The target was a gelsolin-like domain-containing protein from a Candidatus Lokiarchaeota archaeon.

Target sequence: MEAELKDYAVYKLDSESEEFEELHTEGKLLTNFLNSDSVLIFLDQLSKVLWLWHGANTTPRLKFIAARKSPNLRDRVAIDYKISAIDENREPERFKLLVGLK

Starting nanobody, numbered sequentially along the chain: EVQLVESGGGLVQPGGSLRLSCAASGRISEDDFMAWFRQAPGQEREFVAGIVLEVDLLLYADSVRGRFTNSRDNSKNTLYLQMNSLRAEDTAVYYCAAAKGGDGIFTDGGDKRAYWGQGTLVTVSS

The two are predicted to dock like this:
Amino acid sequence: MEAELKDYAVYKLDSESEEFEELHTEGKLLTNFLNSDSVLIFLDQLSKVLWLWHGANTTPRLKFIAARKSPNLRDRVAIDYKISAIDENREPERFKLLVGLK
Amino acid sequence: EVQLVESGGGLVQPGGSLRLSCAASGRISEDDFMAWFRQAPGQEREFVAGIVLEVDLLLYADSVRGRFTNSRDNSKNTLYLQMNSLRAEDTAVYYCAAAKGGDGIFTDGGDKRAYWGQGTLVTVSS
């Protein structure tokens, strides 16, 4: 139960570079990173899931790029994790608990 | 080179169902993307549903989410689109597409990297 305090990470897809960039989460609520214009990945060590979160305003093209880049990120930071796509306003309970979303 | 052949279109009443098939011949690799697009008369072609083959990740346009389901048969190199609760606005020619190593099916910037079928017509009318 008392695993590492840094059991999570947040990554944002940069649409110009088409790469996921790690965000600095120190001292911030995870909900602060949720942005309807962004595609994000949340690393969930307890569930062994990378949550691929789609902001409500994101395009199919951006979601496609994110999906294609997500296995490369998983293999670098979270090998053996499952990648699960979720949409803004349709998040599952486990994701809500991870980020503190009500 | 990849050739894509769609089938399963037809005339159906609102609220009805159809299943579209896309048979792929030639090489489809795990890092490819396959998708369904549709185009109604006088409209631009629009994304409907797709799958990222490496991770079996399914993507849907908001207009079809909950009504359409993408799936594939790996042994037959075939992509399916199950369309339920059809509405008149779903009337269109449906195209199967595959993108090899890029996003050319969204930008049309790489014709040699995107493959398109000839389309199958779906008409939803009472």

All structures and outcomes here were computed, so stronger or weaker binding always means a prediction, never a measurement.

## Trial 1: F33V+A99F

With F33V+A99F, predicted binding was weaker than for the starting design, which remained the baseline. The binder's F33, in CDR1, had rested against F64 on a target helix, while A99 in CDR3 had no stable contact. Valine offers much less surface than an aromatic ring, and phenylalanine needs much more room than alanine. Either could have mattered, but the variant could not be placed reliably on the target.

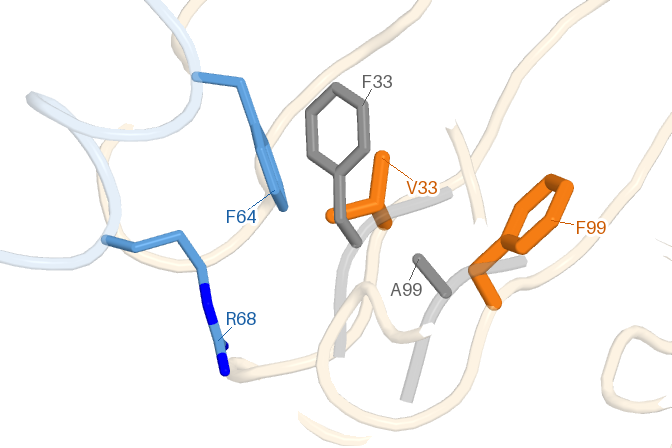
F33V+A99F near target F64 and R68, with old side chains in gray, new ones in orange and target residues in blue. Only one of the repeated predictions is pictured each time, with dashes for its possible hydrogen bonds; only those that persist from model to model count as bonds in the text.

## Trial 2: V55I+G102D

V55I+G102D strengthened predicted binding and became the baseline. In CDR2, V55 had lain against target P71; isoleucine kept that contact and also reached I83 on a target strand. In CDR3, G102 had grazed target F64 and R68, whereas aspartate grazed only F64. Binder V52 also gained contact with F64. A fuller hydrophobic fit in CDR2 was a plausible explanation, though neither change was tested alone.

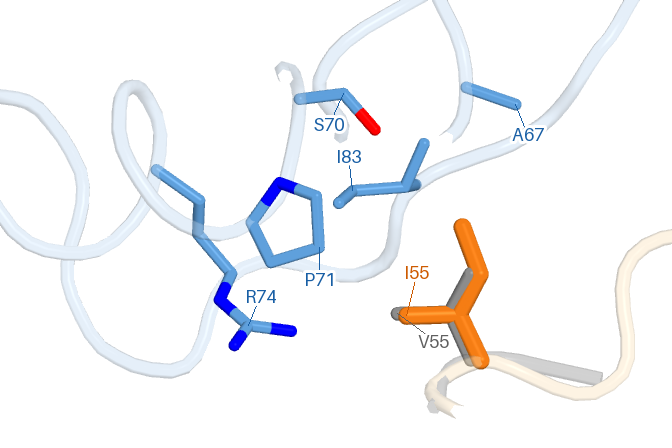
V55I beside target A67, S70, P71, R74 and I83.

## Trial 3: V52M+L57M+L59Y

Predicted binding became much weaker with V52M+L57M+L59Y, and the changes were dropped. All lay in CDR2, where V52 had met target F64 and A67, L57 had met A85, and L59 had met K63 and F64. Flexible methionines and a bulky tyrosine may have fitted this surface less well than compact, branched side chains, but the model gave no dependable arrangement in which to check.

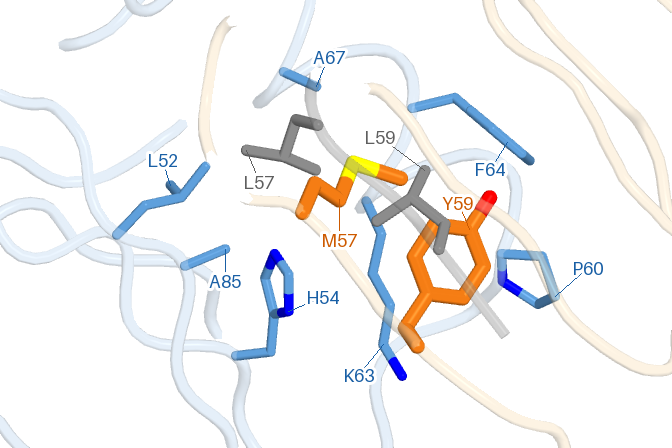
L59Y and L57M among target L52, H54, P60, K63, F64, A67 and A85.

## Trial 4: G101I+G104D+G109K

G101I+G104D+G109K made predicted binding much stronger, giving a new baseline. In CDR3, G101 had only brushed target R68, but isoleucine settled against both F64 and R68. G104 had made no lasting contact, whereas aspartate formed a salt bridge with target R61 and lay against F64. Position 109 stayed off the target.

Elsewhere in the binder, D103 gave up its own bridge to R61, V52 loosened from target F64 and A67, and D62 gained a bridge to target K63. Replacing glycines probably helped by adding contact surface and restraining the loop, although the credit could not be divided.

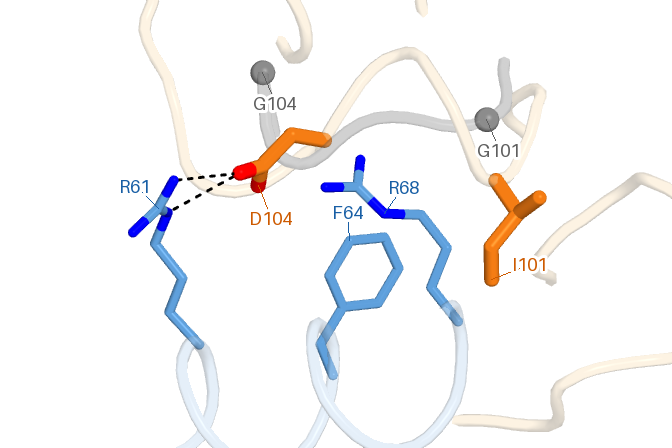
G104D and G101I with target R61, F64 and R68.

## Trial 5: F33V+K112D

F33V+K112D was set aside after predicted binding turned out much weaker. Valine still touched target F64, as F33 had, and CDR3 position 112 had no stable contact with either charge. Binder V52 regained target F64 and A67, but I101 and D104 both lost F64. The F33 ring may have helped hold CDR3 in place, or the charge reversal may have disturbed the loop.

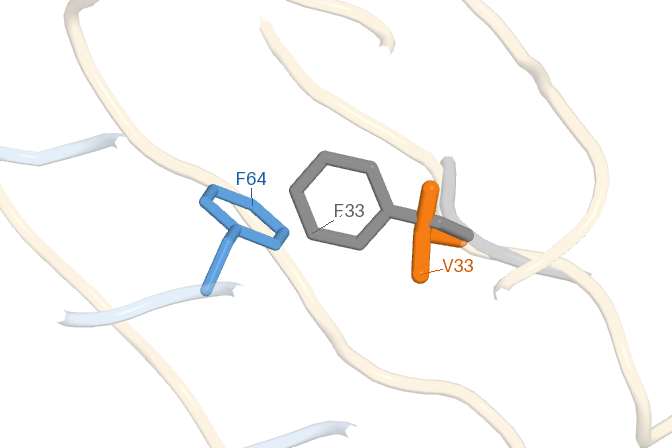
F33V next to target F64.

## Trial 6: D103V+I105P

The CDR3 pair D103V+I105P weakened predicted binding, so the baseline stood. D103 no longer had a stable contact, and valine only skimmed target F64 and R68. Proline at 105 sat more firmly against F64 than isoleucine had. The contacts did not explain the loss; proline's rigid backbone or the removal of a negative charge near target arginines might have contributed.

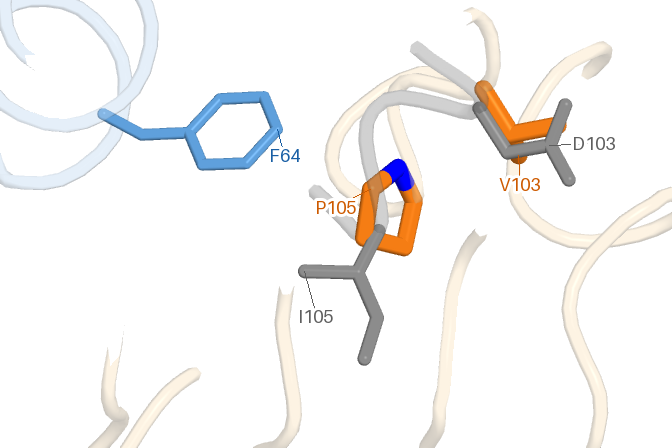
I105P and D103V around target F64.

## Trial 7: E30S+A99F

Under E30S+A99F, predicted binding was much weaker, and neither change was kept. CDR1 position 30 stayed off the target. Unlike A99, the new phenylalanine reached target F64, and binder F33 gained target R68. However, I101 and D104 lost their hold on F64, suggesting that the added ring competed for a surface that was already well covered.

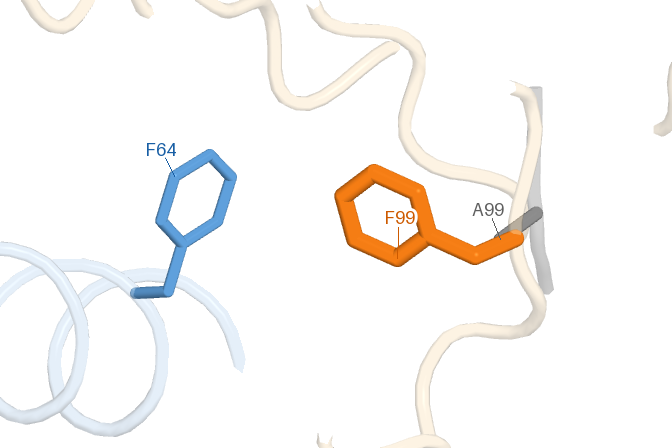
A99F beside target F64.

## Trial 8: T107N+D108P

T107N+D108P also left the baseline in place, with much weaker predicted binding. In CDR3, T107 had brushed target R61 and asparagine did not, while position 108 made no stable contact before or after. Binder V52 gained target A67, but I55 lost target P71, and salt bridges broke from binder D62 and R65 to target K63 and D87, respectively. Such scattered effects suggested that an altered loop shape had unsettled the wider interface.

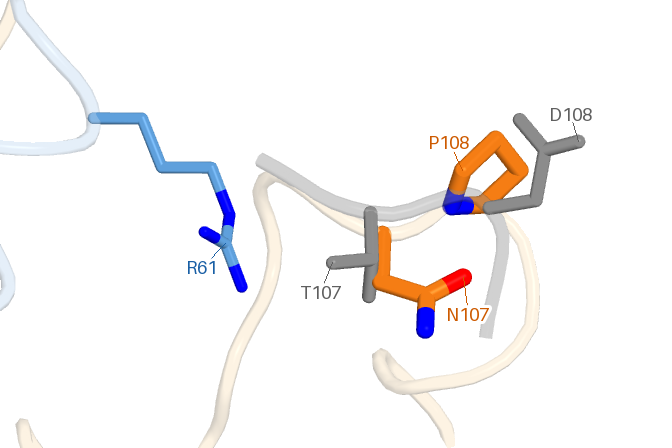
T107N+D108P near target R61.

## Trial 9: A99F+D103V

Combining A99F+D103V gave much weaker predicted binding and was not carried forward. Where the original residues had no stable contacts, F99 lay against target F64 and V103 grazed it. Binder T107 even gained a hydrogen bond to target R61. These additions did not account for the result, but A99F had now accompanied a loss with each of its partners, hinting that the position had little room.

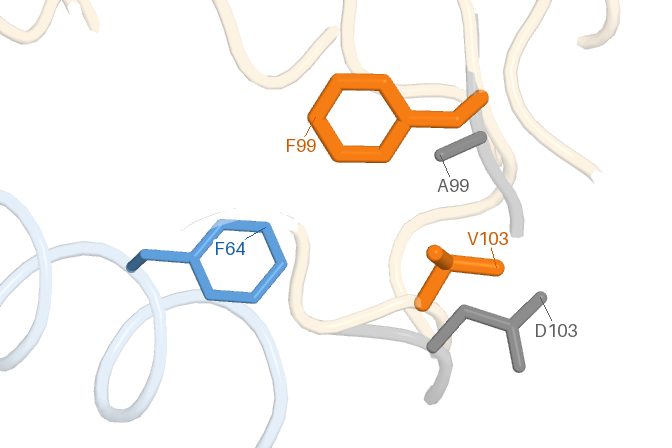
A99F+D103V with target F64.

## Trial 10: E54F+F106K

Predicted binding was weaker with E54F+F106K, and the baseline was retained. In CDR2, phenylalanine touched target P71 as glutamate had. In CDR3, F106 had covered target P60, R61 and F64, whereas lysine only brushed R61. The binder shifted: L57 gained target H54, I55 lost target P71, and the bridges from binder D62 and R65 broke. Trading a well-seated ring for a positive charge beside an arginine was the likelier cost.

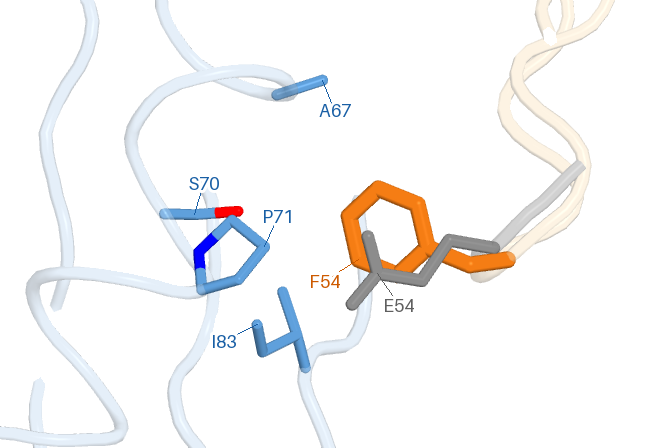
E54F near target A67, S70, P71 and I83, with the old binder laid onto the new pose.

## Trial 11: E54F+D56G+I105P

E54F+D56G+I105P likewise weakened predicted binding and was discarded. F54 added target A67 to the P71 contact of E54, CDR2 position 56 stayed off the target, and P105 pressed closer to target F64 than I105 had. As the binder shifted, V52 gained target A67, L57 moved from target A85 to H54, I55 lost target P71, and D62 lost its bridge. Glycine and proline both alter backbone preferences, which might have offset the added packing.

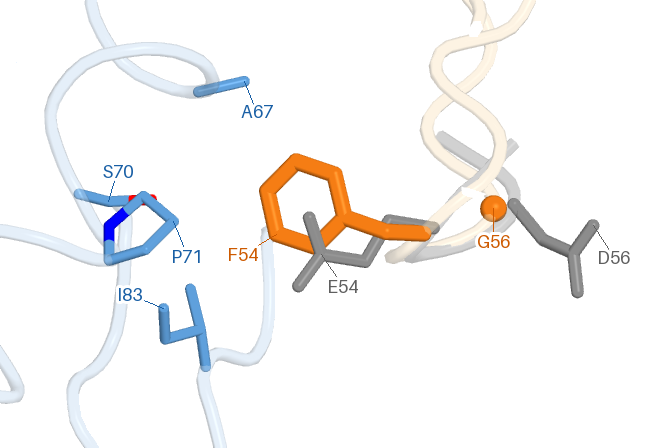
E54F and D56G near target A67, S70, P71 and I83, with the old binder laid onto the new pose.

## Trial 12: V52G+I55V

Trimming CDR2 with V52G+I55V made predicted binding much weaker, so the baseline held. V52 had lightly touched target A67, and glycine made no stable contact. V55 kept isoleucine's contacts with target P71 and I83 and added A67. Binder E54 gained a salt bridge to target R74, L57 moved from target A85 to A67, and D62 lost its bridge. Since position 55 remained engaged, the missing V52 side chain may have mattered more, perhaps as support for the loop.

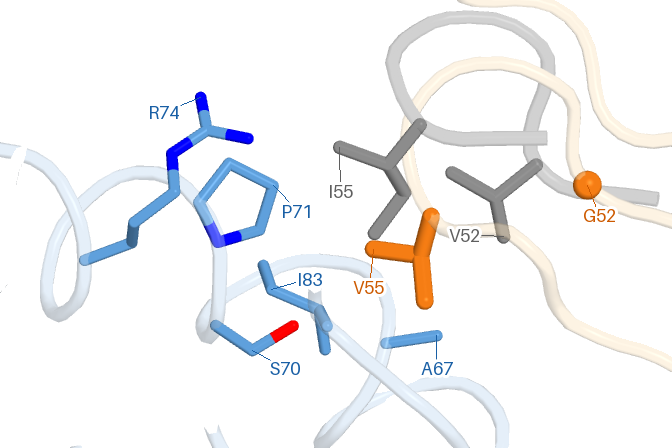
I55V and V52G with target A67, S70, P71, R74 and I83.

## Trial 13: I101K+T107R

With I101K+T107R, predicted binding came out weaker, and both changes were dropped. I101 had lain against target F64 and R68, but lysine merely grazed R68. Arginine at 107 lost threonine's light touch on target R61. The binder shifted, with F33, F47 and I55 gaining contacts, while I55 left target P71, D62 lost its bridge and R65 left target R90. Positive side chains probably suited this arginine-bearing helix poorly, particularly in place of a hydrophobic one.

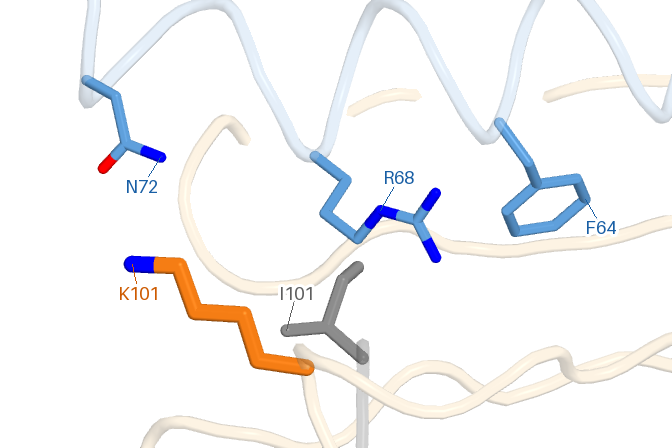
I101K near target F64, R68 and N72.

## Trial 14: D32W+E54F

Predicted binding grew stronger with D32W+E54F, which became the baseline. Neither residue at CDR1 position 32 had a stable target contact. F54 spanned target A67 and P71, a nonpolar patch suited to a ring, where E54 had met only P71. The binder shifted: V52 gained target A67, L57 exchanged target A85 for H54, I55 left P71, and D62 lost its bridge.

The same rearrangement had accompanied weaker predicted binding in trial 11, so these contacts alone could not explain the gain. W32 may have helped indirectly, or the earlier partners of E54F may have masked its benefit.

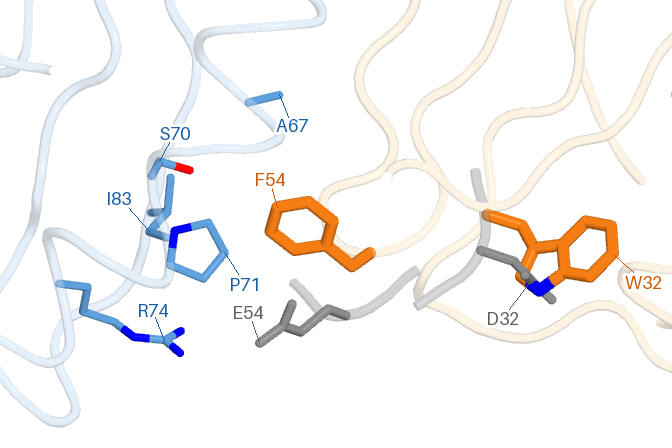
E54F and D32W with target A67, S70, P71, R74 and I83.

## Trial 15: E30S+D31N+I105P

E30S+D31N+I105P led to weaker predicted binding than the new baseline and was not kept. CDR1 positions 30 and 31 had no stable contacts before or after. Proline again turned a glancing contact with target F64 into a firmer one, and binder D104 no longer lay near the like-charged target E18. Both looked favorable, leaving the loss unexplained, although every variant containing I105P had fared worse than its baseline.

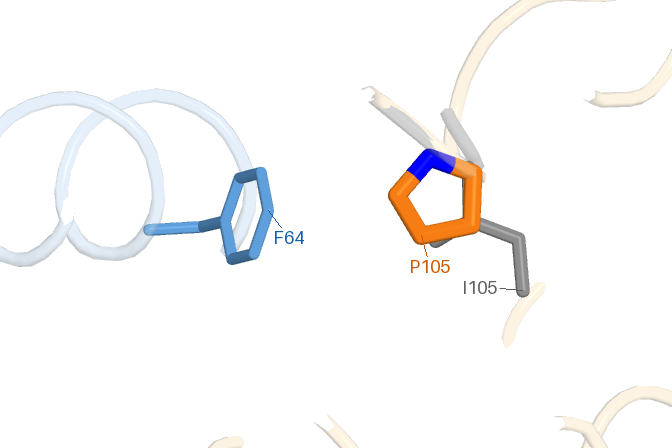
I105P against target F64.

## Trial 16: L59P+D104T

For L59P+D104T, predicted binding was much weaker, and the baseline was unchanged. L59 had rested against target K63 and F64, while D104 had bridged to R61 and touched F64. The variant's placement was too uncertain to show new contacts. Threonine cannot form that salt bridge, and proline could have distorted the CDR2 backbone, so either was a plausible cause.

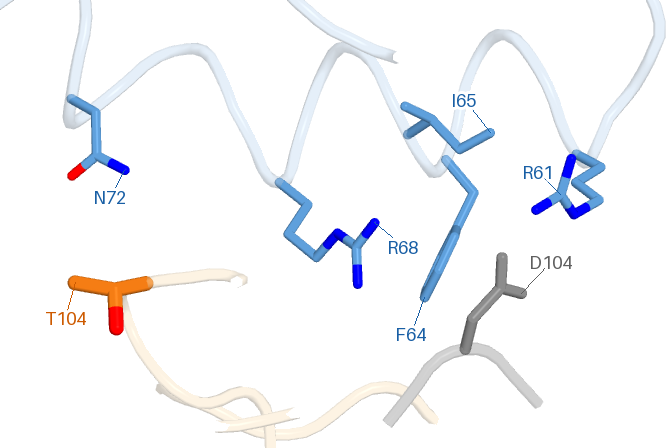
D104T near target R61, F64, I65, R68 and N72, with the variant laid onto the earlier design's pose.

## Trial 17: L57I+D104E

Although chemically conservative, L57I+D104E made predicted binding much weaker and was rejected. Position 57 moved from target H54 to A67. Glutamate at 104 made no stable contact, losing aspartate's bridge to target R61 and its contact with F64. The binder shifted, and F54 lost target A67, while V52, I55 and R65 regained target F64, P71 and D87, respectively. Side-chain length at 104 may have mattered as much as charge, though the altered branching at 57 could also have contributed.

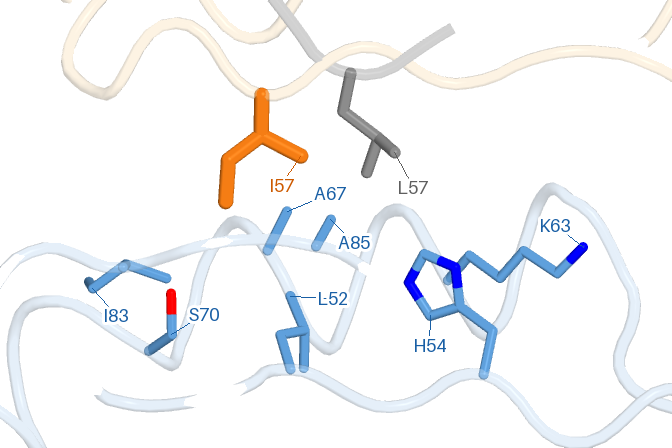
L57I among target L52, H54, K63, A67, S70, I83 and A85.

## The resulting design

The best design came from trial 14 and carried D32W+E54F+V55I+G101I+G102D+G104D+G109K. Its interface was modelled with confidence, and its predicted binding was much stronger than that of the start.

Final sequence: EVQLVESGGGLVQPGGSLRLSCAASGRISEDWFMAWFRQAPGQEREFVAGIVLFIDLLLYADSVRGRFTNSRDNSKNTLYLQMNSLRAEDTAVYYCAAAKIDDDIFTDKGDKRAYWGQGTLVTVSS

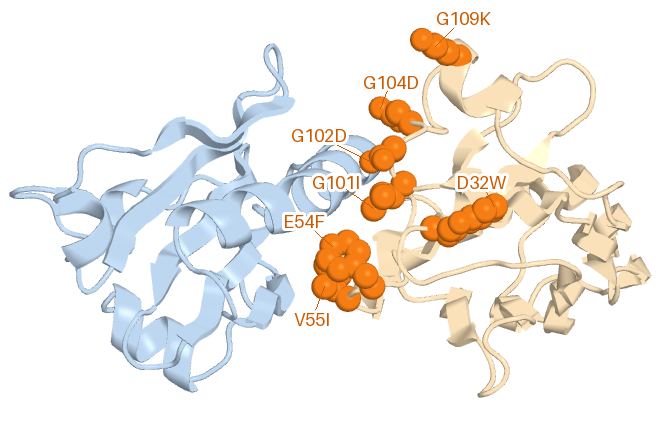
The whole final complex, with the target in pale blue, the binder in pale orange and side chains that differ from the start as orange spheres.

## What this target wants

The predictions favored a hydrophobic surround for target F64, supplied by binder F33, L59, I101 and F106, with framework F47 against nearby target P60. Along the same helix, they favored a short acidic side chain at binder 104 to pair with target R61, while the backbone of binder D102 hydrogen-bonded to target R68.

In CDR2, they favored nonpolar side chains: V52 and an aromatic F54 over target A67, with F54 extending to P71, and I55 and L57 against target I83 and H54, respectively. The salt bridges from binder D62 and R65 appeared dispensable, since the best design had neither.

Because changes always came in groups, the cautions remained inferences. The predictions disfavored shrinking binder 33 or 52, adding a ring at 99, placing lysine at 101 or 106, replacing D104, and introducing proline at 59, 105 or 108. They tended to favor additions that preserved the CDR3 contacts with target R61 and F64, and extra contact with F64 was not enough by itself.